# Designing an antibody Fv against a putative two-component response regulator from Rhizobiaceae

Target sequence: MDNETVTILPEPIALVVDDEPLIRMDTADILADAGYHVIEAASADEAFEILEKHSSLKLLFTDIQMPGALDGIALANRVGERWPHIRVIVASGAVVPAEGALPETSRFLSKPLDAVVVLQVLKDFHRSRIDGVDFASPTIKTMVKRP

Starting heavy and light chains, each numbered sequentially: VH: EVQLVESGGGLIQPGGSLRLSCVVSGFRLSRYDMSWIRQAPGKGLEWVSVIEIGGRTLYADSVKGRFTISRDSSQNTLYLQMNSLRAEDTAVYYCARLGALDPAWGQGTLVTVSS VL: DIQMTQSPSPLSASVGDRVTITCQASQDIDTSLNWYQQKPGKAPKLLIHDATSLEAGVPSRFSGSGSGTDFTFTISSLQPEDIATYYCQQYYNLPDTFGGGTKVEIK

The predicted pose of the binder on its target:
């Protein structure tokens, strides 16, 4: 295939929020391998700044326990209210959130993360819509790497 | 433990109506696409309807306009309202959570449409 | 809608035989395919998810392979309790669609 003739669809954007740098990098690598353009944040405050600038992002992947004024549950709920097109994965190694604590459009995963389970959740998000808006999955439309 | 329990099936005359219920436990049904699948006697599995996470509904052409899928998140219950029933709607109806992560099925409820 | 073509439709085999069932999708579905076993009067039972992954508690004589459009389900040595109808099901896109089923009988 000639690179000059290929129409490349924009990669969907994911935001990874985790205060632990190595875990955040591992999560970002999983999502990048799934075809996302990944933006990283170390706190909920940083995540909100990014969300204000990138209203088109499709996926939030957040840890629960983070330093600062907001934890990951609060972040997930505010995102669910304000940007309902964004799907949310909430991860924790410590405590399972109470029933009803997370947005209806979210999934909870236990740490340590399994890349296969993450991919399965992304496949499920792909096949569903929120408010008539399709979830863009990179595994369907990701295609051409330029040599 | 994930469980899906269908009810509301029975014998009905053509043109009649029934409402099927599926009570779900072990997960919040609103967090998943939820489906009705049916199987006529001696036949294969046929998708009937789905309600997506965001509330969008889809229907097989054979039931469109006659069946309505809905959910009540507070009762964790999925419904299928079946109107203008025909003999060819005779089947076991299954409630299902289908997809990549942990698909699950109910036991089914029999609907028989006969004079 | 993604159409799933399953073959053979009926299948007769002897105990101990290798049984092969194929499923073809009308478009690339990656590995988003399940295989179910259904016995009369029962709900379908998931045997294999994601094309190749054996469910917990399912005997190792069952296996699945393939990706894209062509998928294979194999029983390496047919046992009497394997008499059932087998279905493939894609979950790549809604609506979920099923193969026509393969009824496996003992000769």

The structures and effects described here come from computer prediction rather than measurement, and real binding may differ.

## Trial 1: light Asp96Ser

Q: Is light Asp96Ser harmful or helpful to the complex?

A: Very harmful, by prediction. Light Asp96, in CDR-L3, forms a salt bridge with target Arg127, and with serine the binder finds no reliable pose. A short, neutral side chain probably cannot replace the charge that holds this arginine. The starting design remains the running best.

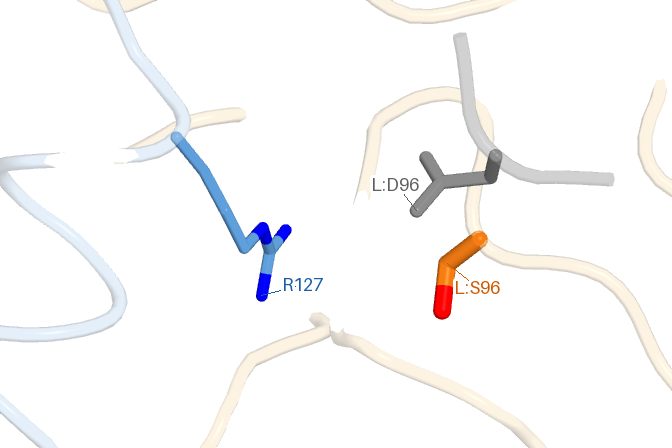
Light Asp96Ser beside target Arg127, with the old side chain gray, the new one orange and target residues blue. Here and below, any dashes link polar atoms that lie close in one sampled model; only those that persist from model to model count as bonds in the text.

## Trial 2: light Ser32Gly

Q: Should I prioritize light Ser32Gly when choosing which binders to make?

A: There is no particular reason to, as predicted binding is about the same. This CDR-L1 serine only grazes target Lys123, and glycine makes no lasting contact, so little seems to be at stake. Serine stays.

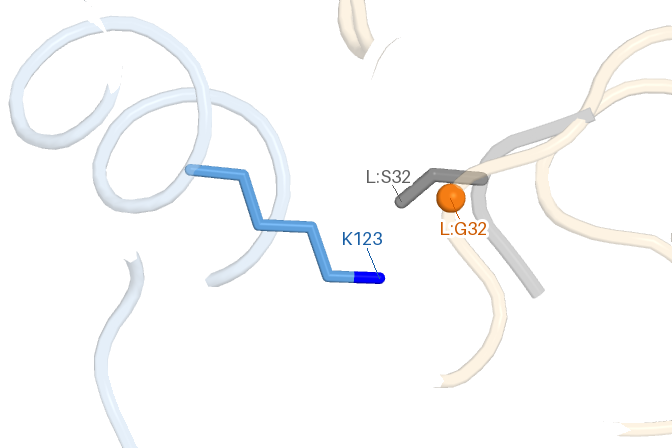
Light Ser32Gly near target Lys123.

## Trial 3: heavy Glu52Tyr

Q: Is binding lost with heavy Glu52Tyr?

A: No, it is predicted to improve. In CDR-H2, glutamate lies against target Arg129 and hydrogen-bonds to its backbone, whereas tyrosine rests on target Ser128. Heavy Arg56 no longer sits close to the like charge of target Arg129, and light Tyr92 gains contacts with target His126 and Ser137. These shifts may outweigh the hydrogen bonds lost here and at heavy Arg31. This becomes the running best.

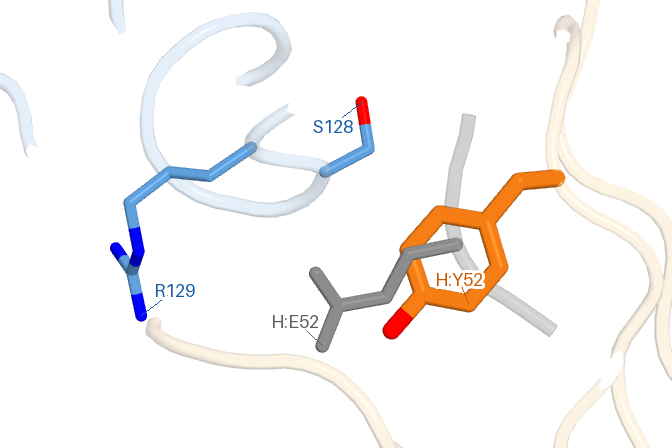
Heavy Glu52Tyr with target Ser128 and Arg129.

## Trial 4: heavy Ile53Arg and Gly55Arg

Q: Do heavy Ile53Arg and Gly55Arg together favour or disfavour binding?

A: They disfavour it in the prediction. Heavy Arg55 forms a salt bridge with target Glu104 where glycine had no steady contact. Heavy position 53, however, trades packing on target Glu104 for packing on Thr105, and brings a positive charge near target Arg107. Repulsion could cancel the new bridge, though the two CDR-H2 changes cannot be judged separately. Neither is kept.

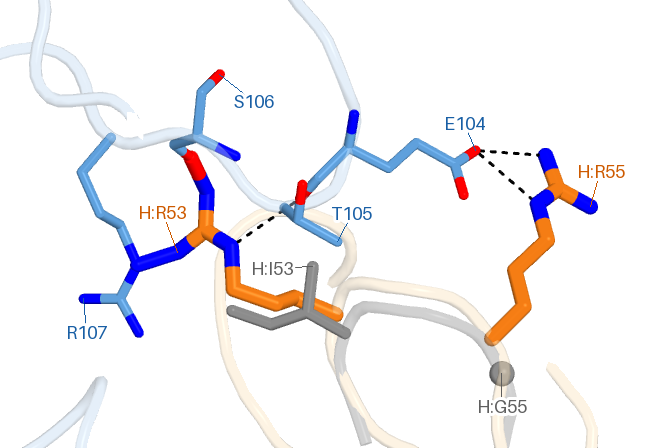
Heavy Ile53Arg and Gly55Arg with target Glu104, Thr105, Ser106 and Arg107.

## Trial 5: heavy Arg31Ile and Gly99Gln

Q: Do heavy Arg31Ile and Gly99Gln harm or help the complex?

A: They are predicted to harm it badly, leaving no dependable pose. In the running best, heavy Arg31 in CDR-H1 skims the target around Leu102, and heavy Gly99 in CDR-H3 brushes target Asp124 and Arg127. Glutamine may crowd a spot that glycine fits, but either change could be responsible. Both are dropped.

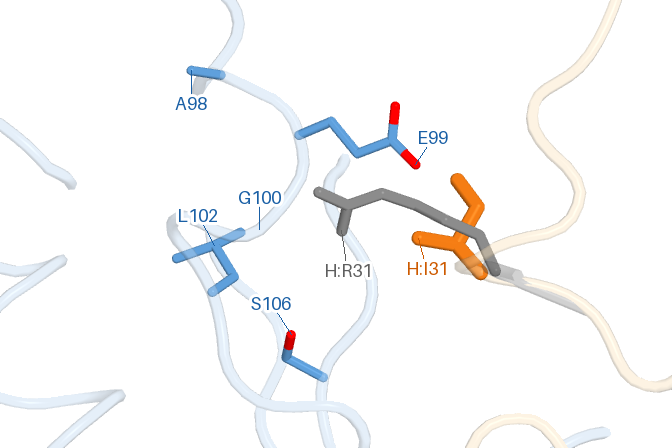
Heavy Arg31Ile, laid onto the earlier design's pose, with target Ala98, Glu99, Gly100, Leu102 and Ser106.

## Trial 6: heavy Asp33Gln

Q: Does heavy Asp33Gln deserve priority?

A: No, predicted binding falls sharply. This CDR-H1 aspartate forms a salt bridge with target Arg127 and a hydrogen bond with Ser128, and the glutamine variant has no convincing pose. Glutamine is both longer and uncharged, so fit as well as charge may matter. Aspartate stays.

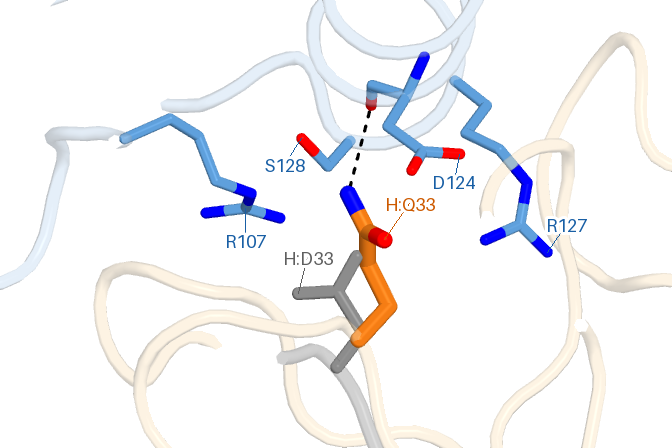
Heavy Asp33Gln with target Arg107, Asp124, Arg127 and Ser128.

## Trial 7: heavy Arg28His and light Tyr92His

Q: Is binding lost with heavy Arg28His and light Tyr92His?

A: No, it is expected to hold roughly steady. Heavy His28 in CDR-H1 still touches target Glu99 but lacks the salt bridge. Light His92 in CDR-L3 keeps target His126 and lets go of Ser137. New packing by heavy Tyr52 and Arg56 on target Ile130 may compensate. The running best is unchanged.

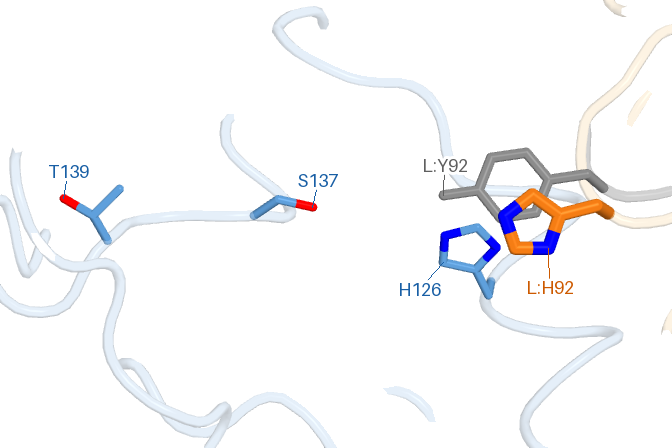
Light Tyr92His with target His126, Ser137 and Thr139.

## Trial 8: heavy Tyr32Phe and Gly54Lys

Q: Do heavy Tyr32Phe and Gly54Lys favour or disfavour binding?

A: They favour predicted binding. Neither old residue has a steady target contact in the running best. Now heavy Phe32 in CDR-H1 lies against target Arg107, and heavy Lys54 in CDR-H2 reaches target Thr105 and Ile130. Heavy Ser30 gains a hydrogen bond to target Glu104, while heavy Arg71 loses its salt bridge there. The added packing plausibly helps, though neither change can take sole credit. Both enter the running best.

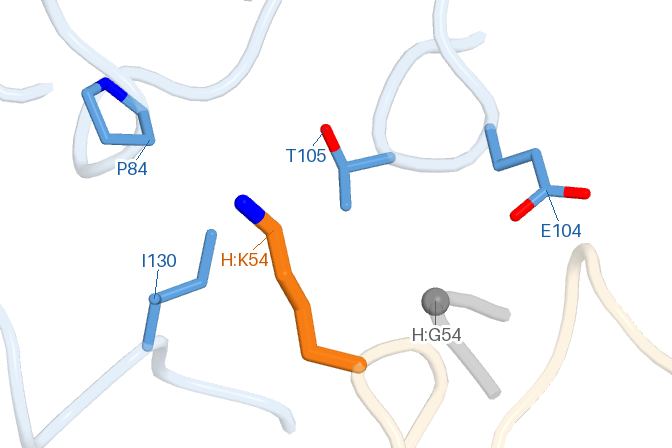
Heavy Gly54Lys with target Pro84, Glu104, Thr105 and Ile130.

## Trial 9: light Asn93Tyr

Q: Is light Asn93Tyr harmful or helpful?

A: Neither; the modelled effect is roughly neutral. This CDR-L3 asparagine hydrogen-bonds to target Arg129, while tyrosine lies against both Arg129 and His126. Light Leu94 also gains a backbone hydrogen bond with target Arg127. The exchange appears even, and asparagine stays.

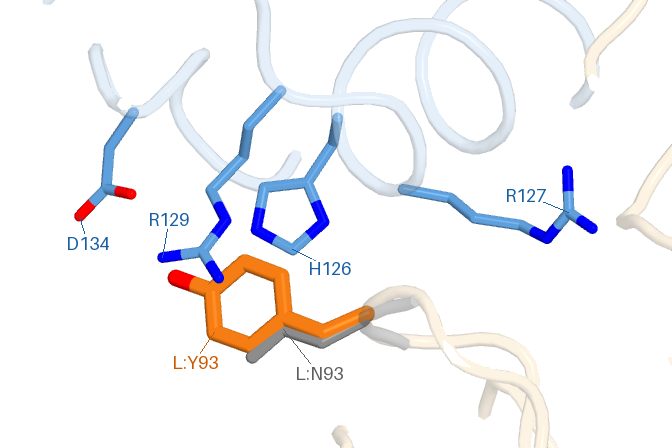
Light Asn93Tyr, with the old binder laid onto the new pose, beside target His126, Arg127, Arg129 and Asp134.

## Trial 10: heavy Arg28Ser

Q: Should I prioritize heavy Arg28Ser?

A: Not especially, since computed binding hardly moves. In this running best, heavy Arg28 rests on target Glu99 without a salt bridge, and the shorter serine only just reaches it. That packing alone seems to be worth little. The change is not kept.

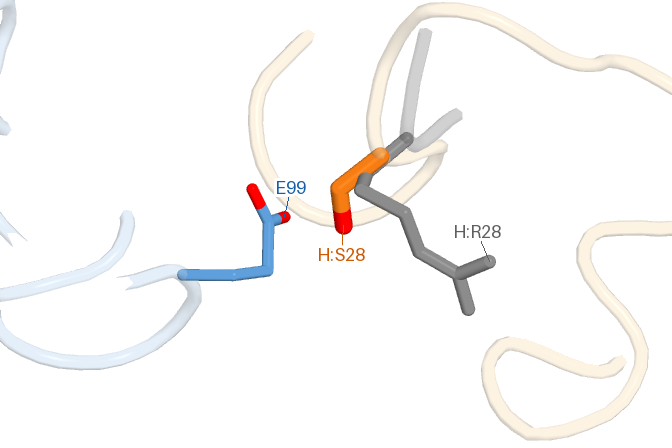
Heavy Arg28Ser near target Glu99.

## Trial 11: heavy Ile53Leu and Leu98Trp

Q: Is binding lost with heavy Ile53Leu and Leu98Trp?

A: Yes, predicted binding drops steeply, and no trustworthy pose emerges. Heavy Ile53 sits against target Glu104 and Thr105, and the backbone of heavy Leu98 in CDR-H3 hydrogen-bonds to target Arg127. A bulky tryptophan might disturb that arginine's surroundings, but the altered branching at heavy position 53 could also contribute. Both are discarded.

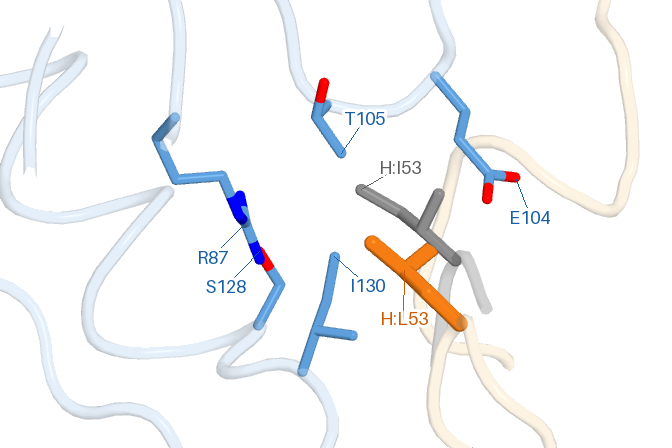
Heavy Ile53Leu with target Arg87, Glu104, Thr105, Ser128 and Ile130.

## Trial 12: heavy Arg31Gly

Q: Does heavy Arg31Gly favour or disfavour binding?

A: It does neither in the prediction. Arginine touches target Glu104 and hydrogen-bonds to the backbone of Pro103 and Ser106, while glycine bonds through its own backbone to target Arg107. At target Arg127, the salt bridge from heavy Asp33 disappears, but light Tyr91 gains packing and a backbone hydrogen bond. The heavy Arg31 side chain thus looks dispensable, although the running best keeps it.

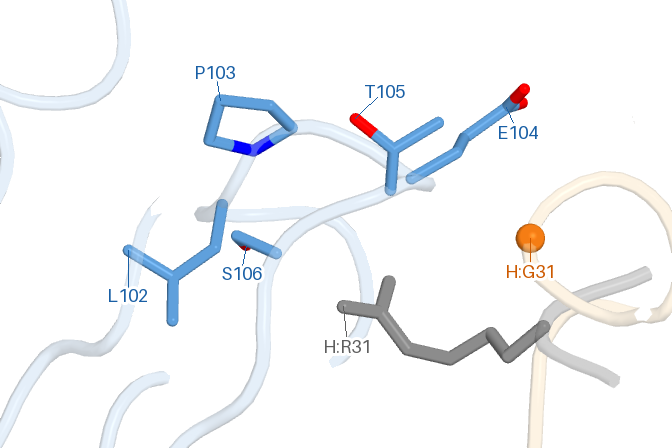
Heavy Arg31Gly with target Leu102, Pro103, Glu104, Thr105 and Ser106.

## Trial 13: heavy Arg31Tyr and Tyr52Glu

Q: Are heavy Arg31Tyr and Tyr52Glu harmful or helpful together?

A: Helpful, by prediction. Heavy Tyr31 lies on target Leu102 and Glu104 and hydrogen-bonds to the Leu102 backbone, replacing arginine's bonds to Pro103 and Ser106. Heavy position 52 makes only glancing contact before and after, and heavy Arg56 again approaches the like charge of target Arg129. An aromatic ring covering the target loop is a plausible source of the gain, but it is not tested alone. The pair becomes part of the running best.

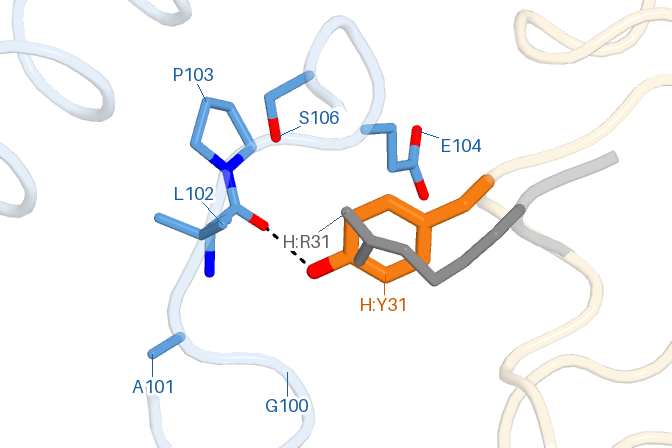
Heavy Arg31Tyr with target Gly100, Ala101, Leu102, Pro103, Glu104 and Ser106.

## Trial 14: heavy Arg28Asn

Q: Should heavy Arg28Asn be a priority?

A: No, binding is expected to fall. Heavy Arg28 now has both packing and a salt bridge with target Glu99, and asparagine offers only a hydrogen bond. The charge pair may matter in this design, but trial 7 gave it up with no net cost, so contacts explain the result only partly. Arginine stays.

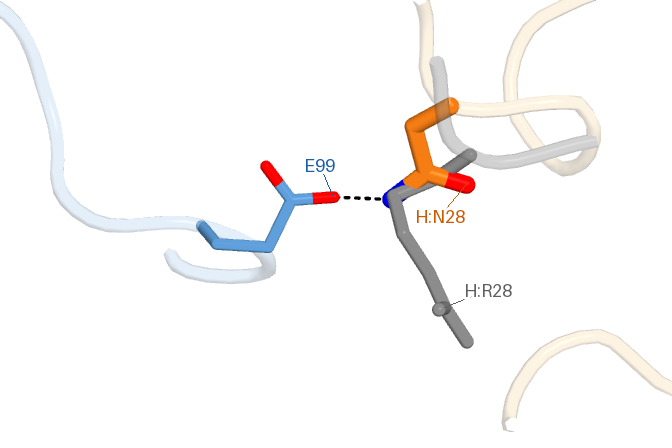
Heavy Arg28Asn near target Glu99.

## Trial 15: heavy Glu52Gln

Q: Is binding lost with heavy Glu52Gln?

A: No, the prediction shows a gain. Glutamate only grazes target Arg129, whereas glutamine hydrogen-bonds to both the side chain and backbone of target Ser128. Unlike a carboxylate, its amide can donate hydrogen bonds, which may suit this spot. The close approach of heavy Arg56 to target Arg129 also disappears, as it did with tyrosine, and light Asn93 bonds to Arg129. This is the new running best.

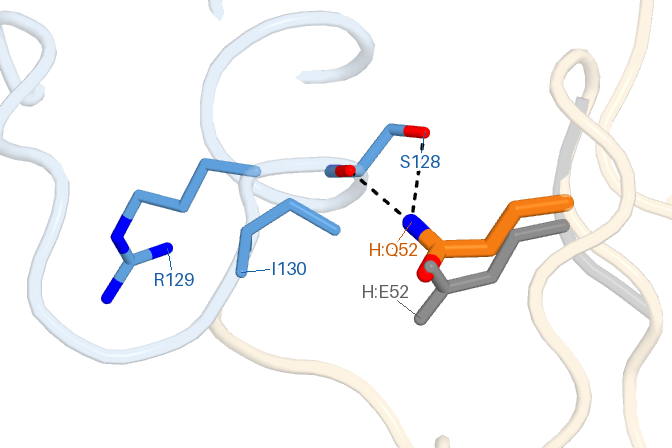
Heavy Glu52Gln with target Ser128, Arg129 and Ile130.

## Trial 16: heavy Tyr31Asn and light Leu94Ala

Q: Do heavy Tyr31Asn and light Leu94Ala favour or disfavour binding?

A: They strongly disfavour predicted binding, and the pose becomes uncertain. Heavy Tyr31 covers target Leu102, Pro103 and Glu104, while light Leu94 in CDR-L3 lies against target Arg127. Both replacements are smaller and probably remove useful packing, though their shares are unknown. Neither is kept.

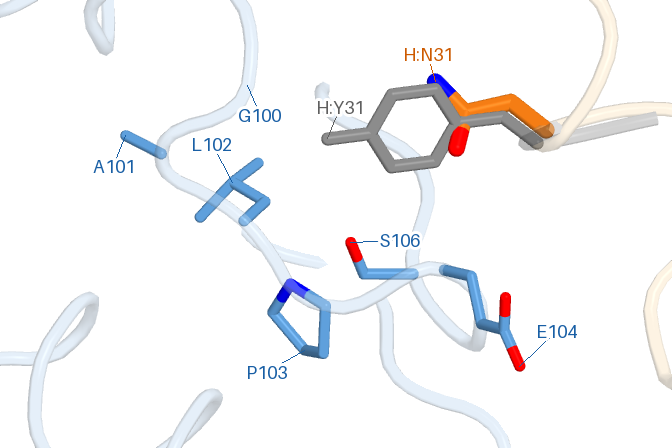
Heavy Tyr31Asn, laid onto the earlier design's pose, with target Gly100, Ala101, Leu102, Pro103, Glu104 and Ser106.

## The overall best design

The design from trial 15 carries heavy Arg31Tyr, Tyr32Phe, Glu52Gln and Gly54Lys, with the light chain unchanged. It is predicted to bind far better than the start, with a confidently modelled interface.

Final sequences: VH: EVQLVESGGGLIQPGGSLRLSCVVSGFRLSYFDMSWIRQAPGKGLEWVSVIQIKGRTLYADSVKGRFTISRDSSQNTLYLQMNSLRAEDTAVYYCARLGALDPAWGQGTLVTVSS VL: DIQMTQSPSPLSASVGDRVTITCQASQDIDTSLNWYQQKPGKAPKLLIHDATSLEAGVPSRFSGSGSGTDFTFTISSLQPEDIATYYCQQYYNLPDTFGGGTKVEIK

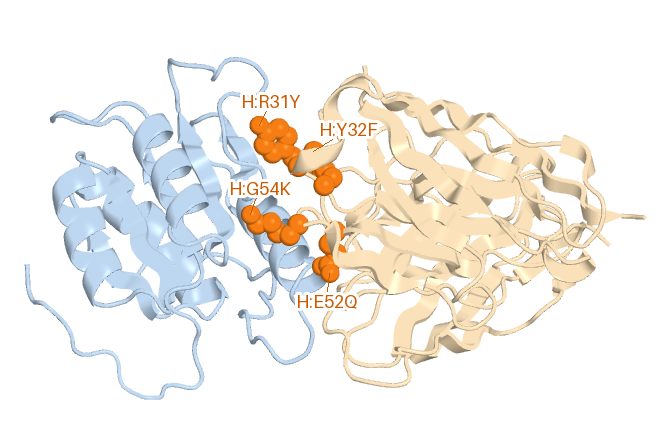
The whole final complex, with the target pale blue, the binder pale orange and side chains that differ from the start as orange spheres.

## What this target wants from a binder

The predictions favour acidic side chains around target Arg127, supplied by heavy Asp33 and light Asp96, with light Leu94 packed alongside. On the same helix, light Asp50 pairs with target Lys123, and the backbone of heavy Ala100 and Leu101 bonds to target Asp124, although no trial changes these residues.

Beside that anchor, the predictions favour a neutral residue at heavy position 52, with glutamine bonding to target Ser128. They also favour aromatic heavy Tyr31 over the target's Leu102 loop, and heavy Phe32 against target Arg107 together with heavy Lys54, though these gains all come from paired changes. Heavy Arg28 is worth keeping opposite target Glu99.

The predictions argue most clearly against replacing heavy Asp33 or light Asp96 with the neutral residues tried. On evidence from pairs only, they also discourage extra bulk at heavy positions 98 and 99, arginines at heavy 53 and 55, and shrinking heavy Tyr31 and light Leu94 together.